Shaping a nanobody against a Microbulbifer thioredoxin

Our starting design is a nanobody that lays its CDR loops and part of its framework against the target, a thiol-disulfide isomerase or thioredoxin from Microbulbifer. All the structures and outcomes here come from computation, and none has been measured.

The target sequence: MTIIRSVACLWLAAAISACSDGAGELATIDGESIEPSGKVLLVNYWAEWCKPCREEIPELNHLAGGDAGVQVVGVNYDQLPAATIAAQAAKLGIEFPVLAAEPAGRWGQPRPEVLPTTFIIGADGEWRQTLVGPQTEESLRAALKQSRL

The starting nanobody: QVQLVESGGGLVQAGDSLRLSCAASGRTFSIEVIAWFRQAPGKEREFVAAIEWDDGITYYADSVRGRFTISKDNAKNTVNLRMNSLKSEDTAIYYCAATVAIGTSGGRPTAVEIYWGQGTQVTVSS

Modelled complex:
Amino acid sequence: MTIIRSVACLWLAAAISACSDGAGELATIDGESIEPSGKVLLVNYWAEWCKPCREEIPELNHLAGGDAGVQVVGVNYDQLPAATIAAQAAKLGIEFPVLAAEPAGRWGQPRPEVLPTTFIIGADGEWRQTLVGPQTEESLRAALKQSRL
Amino acid sequence: QVQLVESGGGLVQAGDSLRLSCAASGRTFSIEVIAWFRQAPGKEREFVAAIEWDDGITYYADSVRGRFTISKDNAKNTVNLRMNSLKSEDTAIYYCAATVAIGTSGGRPTAVEIYWGQGTQVTVSS
């Protein structure tokens, strides 16, 4: 009887460790990283040449600066080197962190075919919603409420 | 719908020039941007250059700035990429892409959808 209890504990510990590997940190273009768990994450796909992407940036900046429970991150659609992305982000007035690489497949969603596109990721690391087209702070907050966030 | 056809690829020597063309057809009045991307073997598709359809404003990746020139022929609905001083690292499949307005609000697009061409091979031998 004692042997069965010891084996069960080892299996539970291994399972817990395996489950946490998929929620790793997100590297940013400045060489830092973001821990996404515990916060709602907005993943915004943008490109320098995308006019509606550029038009929504002030709204995303304002949301990011005003809500400690929400993390906004940018993803450059062009998949450029980090130094080039940093120069573009500065030129466009992006104030939220920008990822160093596109996190392809991380949330089980295909690469966007429409720009801008914003993923809403729950604090549990799970995809909740995809917002297609430019957003306002009001529409972002409404979408967060619809996703029970 | 927008259809894109690339042409002008081929095999050249380092230091040579090539001109790629992207012919757009279909609902071309909805195009916002035409861009070139490239994909080298074993690499992700990367941005090369773009031009705004109406305004003619251009964008370049740093790796091609000063060597490549993007331009639009309004009469033919074509976008050209003139590639000078070609290097072996320019070897790739070159894709034309168009961003197309999905809808309007007061005559302005609310989002853009990305359409891709089939690609044309450029090979630069040393």

Numbering runs sequentially along each chain and follows no antibody scheme. The binder's V33, F47, A50, Y59 and T99 gather around the target's W49. Framework residues meet the target's D78, Q79, L80 and T84, while the binder's E52 and D55 form salt bridges to the target's K51. CDR3 runs along the target's loop from E113 to L115, hydrogen bonding backbone to backbone. We compare each mutant with the reference, the best design so far.

1. According to the prediction, E113R in CDR3 makes the binder better at holding the target. The binder's glutamate sits close to the target's own E113, negative beside negative. Arginine turns that likely repulsion into a salt bridge and still rests against the target's V114. The binder's F37 loses contact with the target's D78, but this mutant becomes the reference.

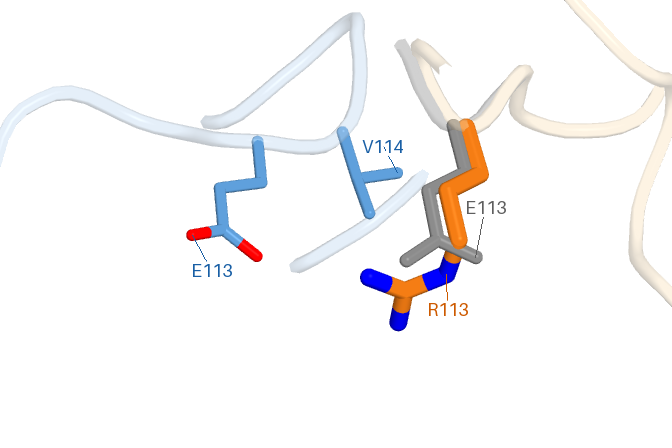
The binder's E113R beside target E113 and V114, with the old side chain in gray, the new one in orange and target residues in blue. Here and below, any dashes link polar atoms that lie close in one sampled model; the description keeps to bonds found in a majority of the models.

2. A50V, in CDR2, is computed to be strongly unfavorable. Alanine fits against the target's W49, whereas the larger valine only grazes it, and the binder's F47 loses its backbone hydrogen bond to the target's D78. Contacts appear elsewhere, but the branched side chain probably disturbs the seating. We keep alanine.

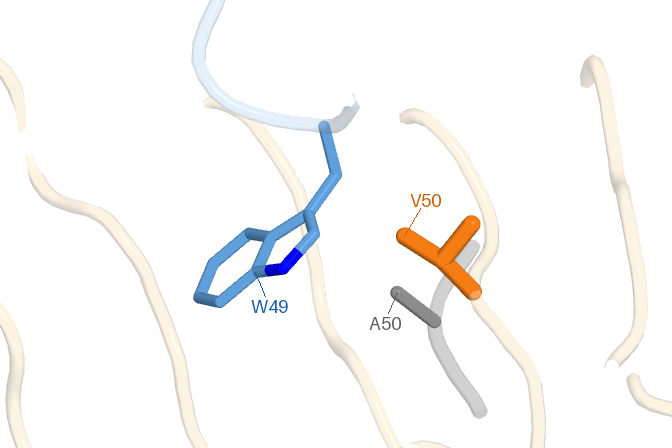
A50V with the target's W49.

3. Following T99A in CDR3, we expect the target to be bound better than by the reference. Both residues contact the target's W49. With alanine, the binder's I114 reaches W49 too, giving up the target's L115, and F37 regains the target's D78. A smaller, nonpolar side chain may let the tryptophan settle more snugly. We carry this change forward.

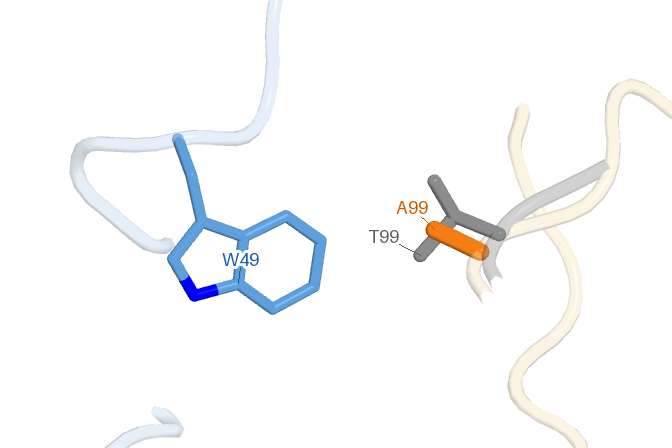
T99A with the target's W49.

4. Together, D55L, A111S and I114T are predicted to make the binder far worse at holding the target. In the reference, D55 pairs with the target's K51, A111 skims the surface near the target's P134, and I114 leans on the target's W49 and Y77. The mutant cannot be placed reliably, so we have no new contacts to read. Losing a charge pair and some hydrophobic surface could both matter, but we cannot separate them. The reference stands.

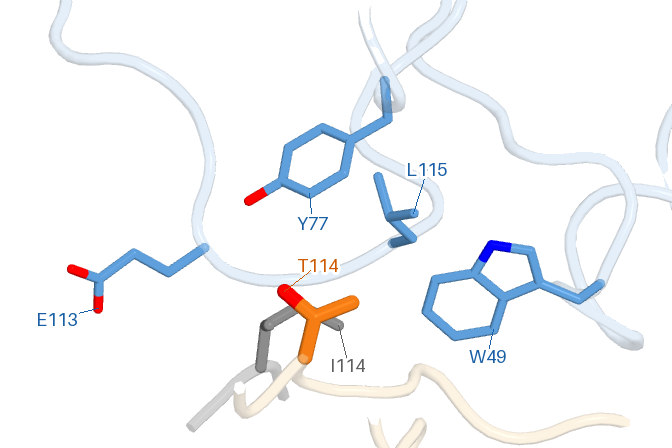
I114T amid target W49, Y77, E113 and L115.

5. For T110E in CDR3, the computed effect is about neutral. Threonine only brushes the target's P52 and P134, and glutamate does much the same, also skimming G133. The new charge finds no partner at this edge of the site, and we stay with threonine.

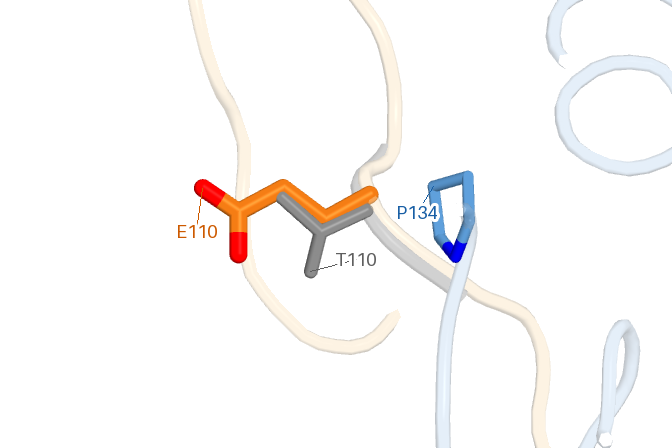
T110E near the target's P134.

6. After I114P, the target is expected to be bound far worse than by the reference. Isoleucine contacts the target's W49 and Y77 and makes a backbone hydrogen bond to the target's E113. Proline, which has no amide hydrogen to donate, loses that bond and the W49 contact, and scarcely reaches Y77. The binder's F47 also loses its bond to the target's D78, suggesting that the disturbance spreads. We drop the change.

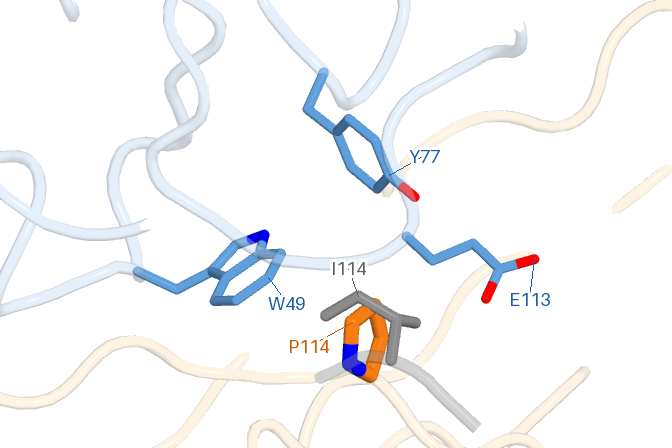
I114P with target W49, Y77 and E113.

7. The prediction has I114F making the binder far worse at holding the target. Yet phenylalanine keeps the backbone bond and the contacts with the target's W49 and Y77, and adds the target's L115. The contacts do not explain this result; perhaps the position needs isoleucine's particular shape. Isoleucine stays.

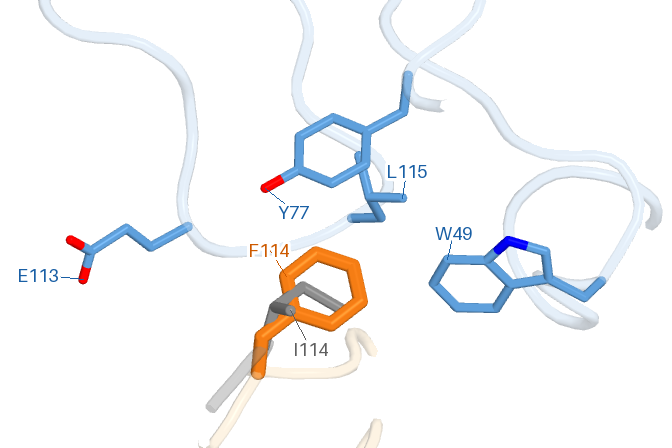
I114F with target W49, Y77, E113 and L115.

8. The combination of Y59S, V112I and R113G is computed to be strongly unfavorable. No dependable binding arrangement emerges. Serine removes the ring that lies against the target's E48 and W49 and hydrogen bonds to its R54, isoleucine adds bulk beside the target's L115, and glycine cannot form the salt bridge to the target's E113. Any of these might contribute, and we keep none.

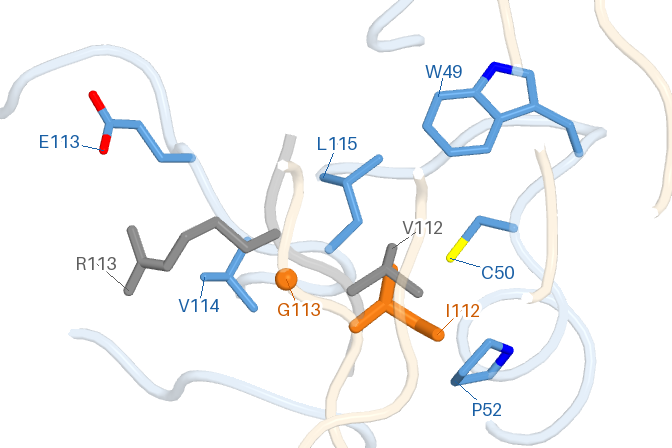
V112I and R113G near target P52, E113, V114 and L115.

9. With R108N in CDR3, the target should be bound about as well as by the reference, according to the model. Neither arginine nor asparagine makes lasting contact with the target, which probably explains the indifference. The reference is unchanged.

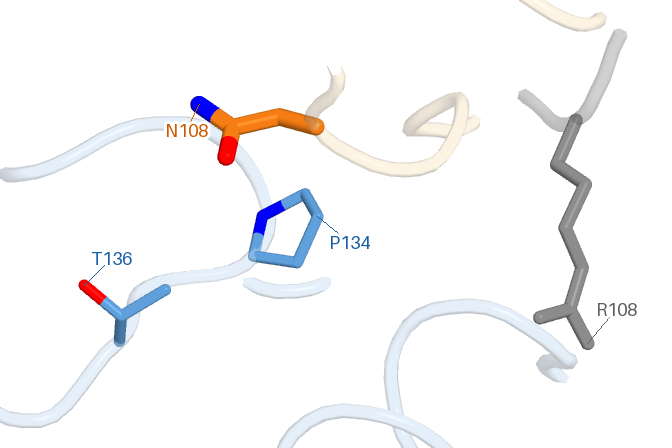
R108N near target P134 and T136, with the old binder laid onto the new pose.

10. A50R is predicted to leave the binder far worse at holding the target. Arginine trades alanine's contact with the target's W49 for a salt bridge to the target's E48, but also approaches the positive R54 there. The binder shifts, and its F47 loses both W49 and the backbone bond to the target's D78. As with valine, the position seems short of room, so we retain alanine.

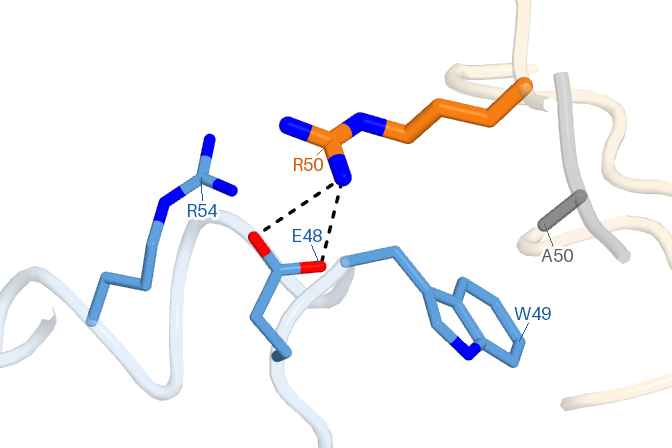
A50R with target E48, W49 and R54.

11. E52M, in CDR2, comes out as strongly unfavorable in the calculation. Glutamate forms salt bridges with the target's K51 and R54, while methionine merely lies against K51. The binder's E44 also loses the target's Q79. This positive patch appears to prefer an acidic neighbor, and glutamate remains.

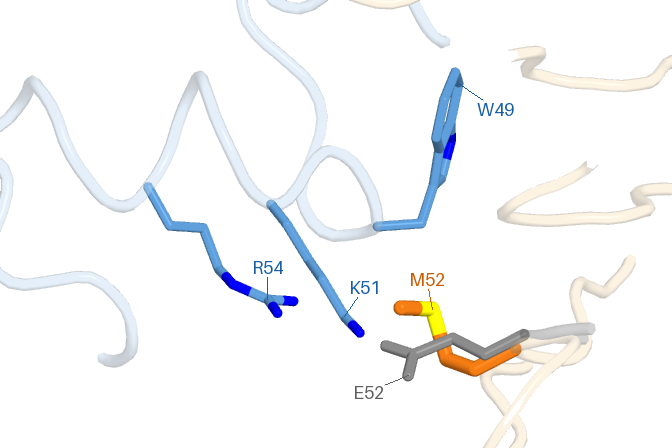
E52M with target W49, K51 and R54.

12. Following Y59H, A99L and R113Y together, we expect far weaker binding than with the reference. Histidine keeps tyrosine's contacts with the target's E48 and W49 but loses the hydrogen bond to its R54. Leucine reaches past W49 to the target's C50, and the new tyrosine keeps the target's V114 but forfeits the salt bridge. The binder's F47 again loses its backbone bond. We cannot single out a cause, and set all three aside.

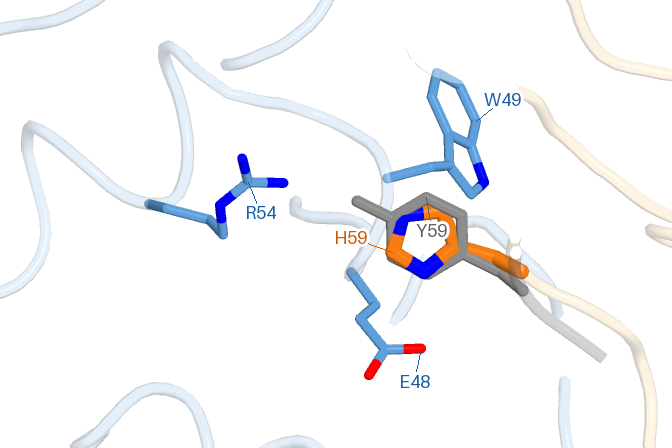
Y59H with target E48, W49 and R54.

13. By the prediction, A50K, P109L and R113K make the binder far worse at holding the target. K113 preserves the salt bridge, and L109, like proline, only skirts the target. K50 behaves like arginine at that position, leaving the target's W49 to pair with its E48, close to R54, while the binder's F47 loses W49 and its backbone bond. That resemblance makes A50K a suspect, though it is not isolated here. The reference holds.

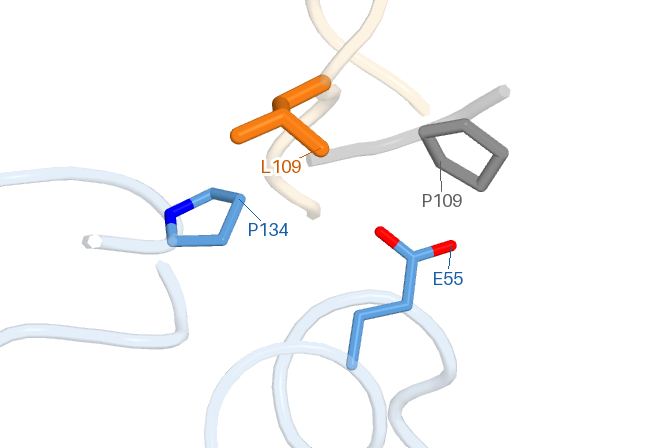
P109L near target E55 and P134, with the old binder laid onto the new pose.

14. V33F, A99L and I114H are, as a set, computed to be strongly unfavorable. All three original residues contact the target's W49, and the mutant finds no trustworthy position on the target. Larger side chains converging on one tryptophan may crowd it, but without a structure to rely on, that is conjecture. We take none forward.

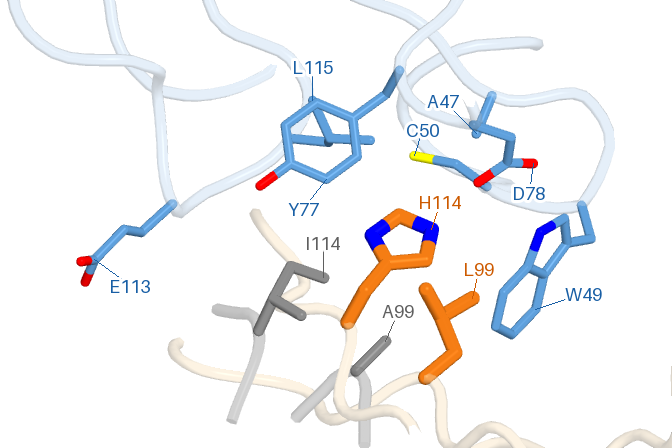
I114H and A99L around target W49, C50, Y77 and E113.

15. Following I102L, P109I and A111G, all in CDR3, the target is predicted to be bound better than by the reference. Leucine contacts the target's V114, as isoleucine does. Positions 109 and 111 touch only lightly, before and after, around the target's P52 and P134. These contacts offer little explanation; removing a proline and adding a glycine may let the loop relax. The three go forward together as the new reference.

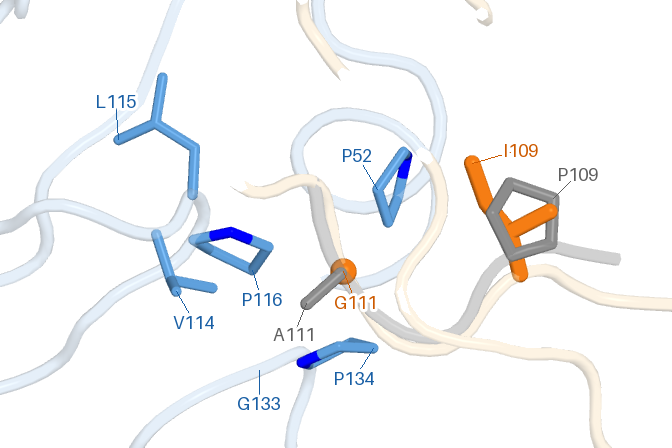
A111G and P109I near target P52, L115, P116 and P134.

16. The model finds that E52Y, Y59D and I109Y make the binder far worse at holding the target. In this reference, E52 only grazes the target's R54; tyrosine hydrogen bonds to it and reaches the target's W49. D59 gives up the old ring's contacts with the target's E48 and W49, pairing with the target's K91 but sitting near the negative E48. Y109 stays peripheral, and the binder's F47 loses W49. The missing ring at 59 is a plausible cause, though untested alone. We discard the set.

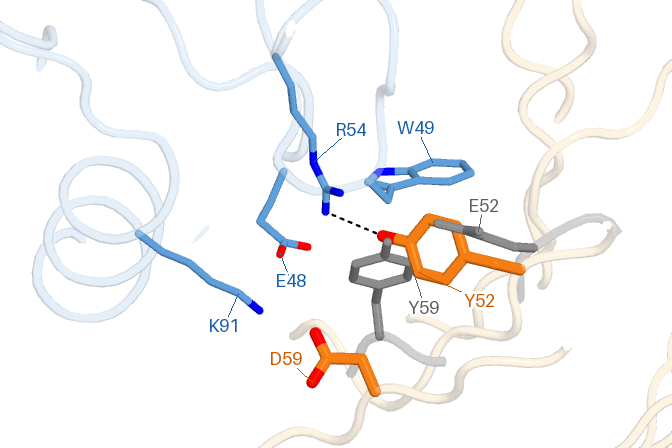
Y59D and E52Y with target E48, W49, R54 and K91.

17. A99Q is computed to be strongly unfavorable. Glutamine retains alanine's contact with the target's W49 and extends to its C50, but the binder's I114 loses W49 and F47 loses its backbone bond to the target's D78. Together with threonine and leucine at this position, that suggests a space best suited to a small side chain. Alanine stays.

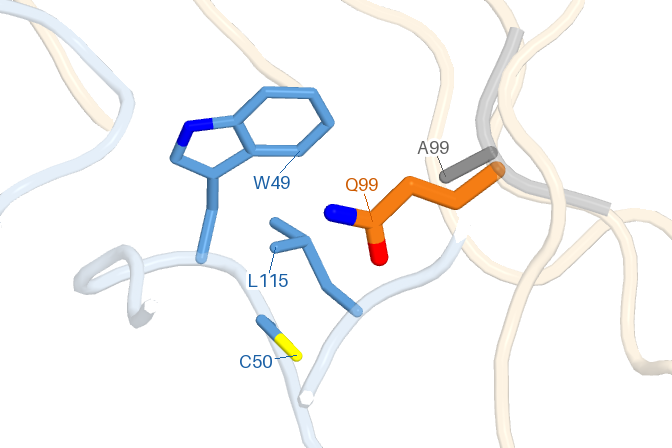
A99Q with target W49, C50 and L115.

The best design overall is mutant 15, carrying T99A, I102L, P109I, A111G and E113R. Its interface is modelled with confidence, and it is predicted to bind far better than the start.

The final sequence: QVQLVESGGGLVQAGDSLRLSCAASGRTFSIEVIAWFRQAPGKEREFVAAIEWDDGITYYADSVRGRFTISKDNAKNTVNLRMNSLKSEDTAIYYCAAAVALGTSGGRITGVRIYWGQGTQVTVSS

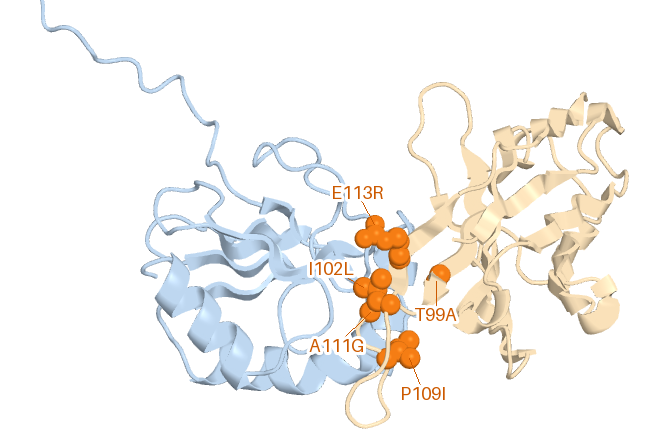
The whole final complex, with the target in pale blue, the binder in pale orange and the side chains that differ from the start as orange spheres.

So what does this target want? The predictions favor a close, largely nonpolar fit around its W49: alanine at binder positions 50 and 99, with V33, the rings of F47 and Y59, and I114 completing the enclosure. They favor a positive residue at binder position 113, facing the target's E113, and an aliphatic one at 102, against its V114. The backbone hydrogen bonds from the binder's F47, V112 and I114 to the target's D78, L115 and E113 look worth preserving. So does glutamate at binder position 52, although its salt bridges fade in the final model. Binder positions 108 and 110 tolerate the changes tried.

The predictions disfavor added bulk at 50 or 99, proline or phenylalanine at 114, and a new salt bridge that comes at the cost of the fit around W49.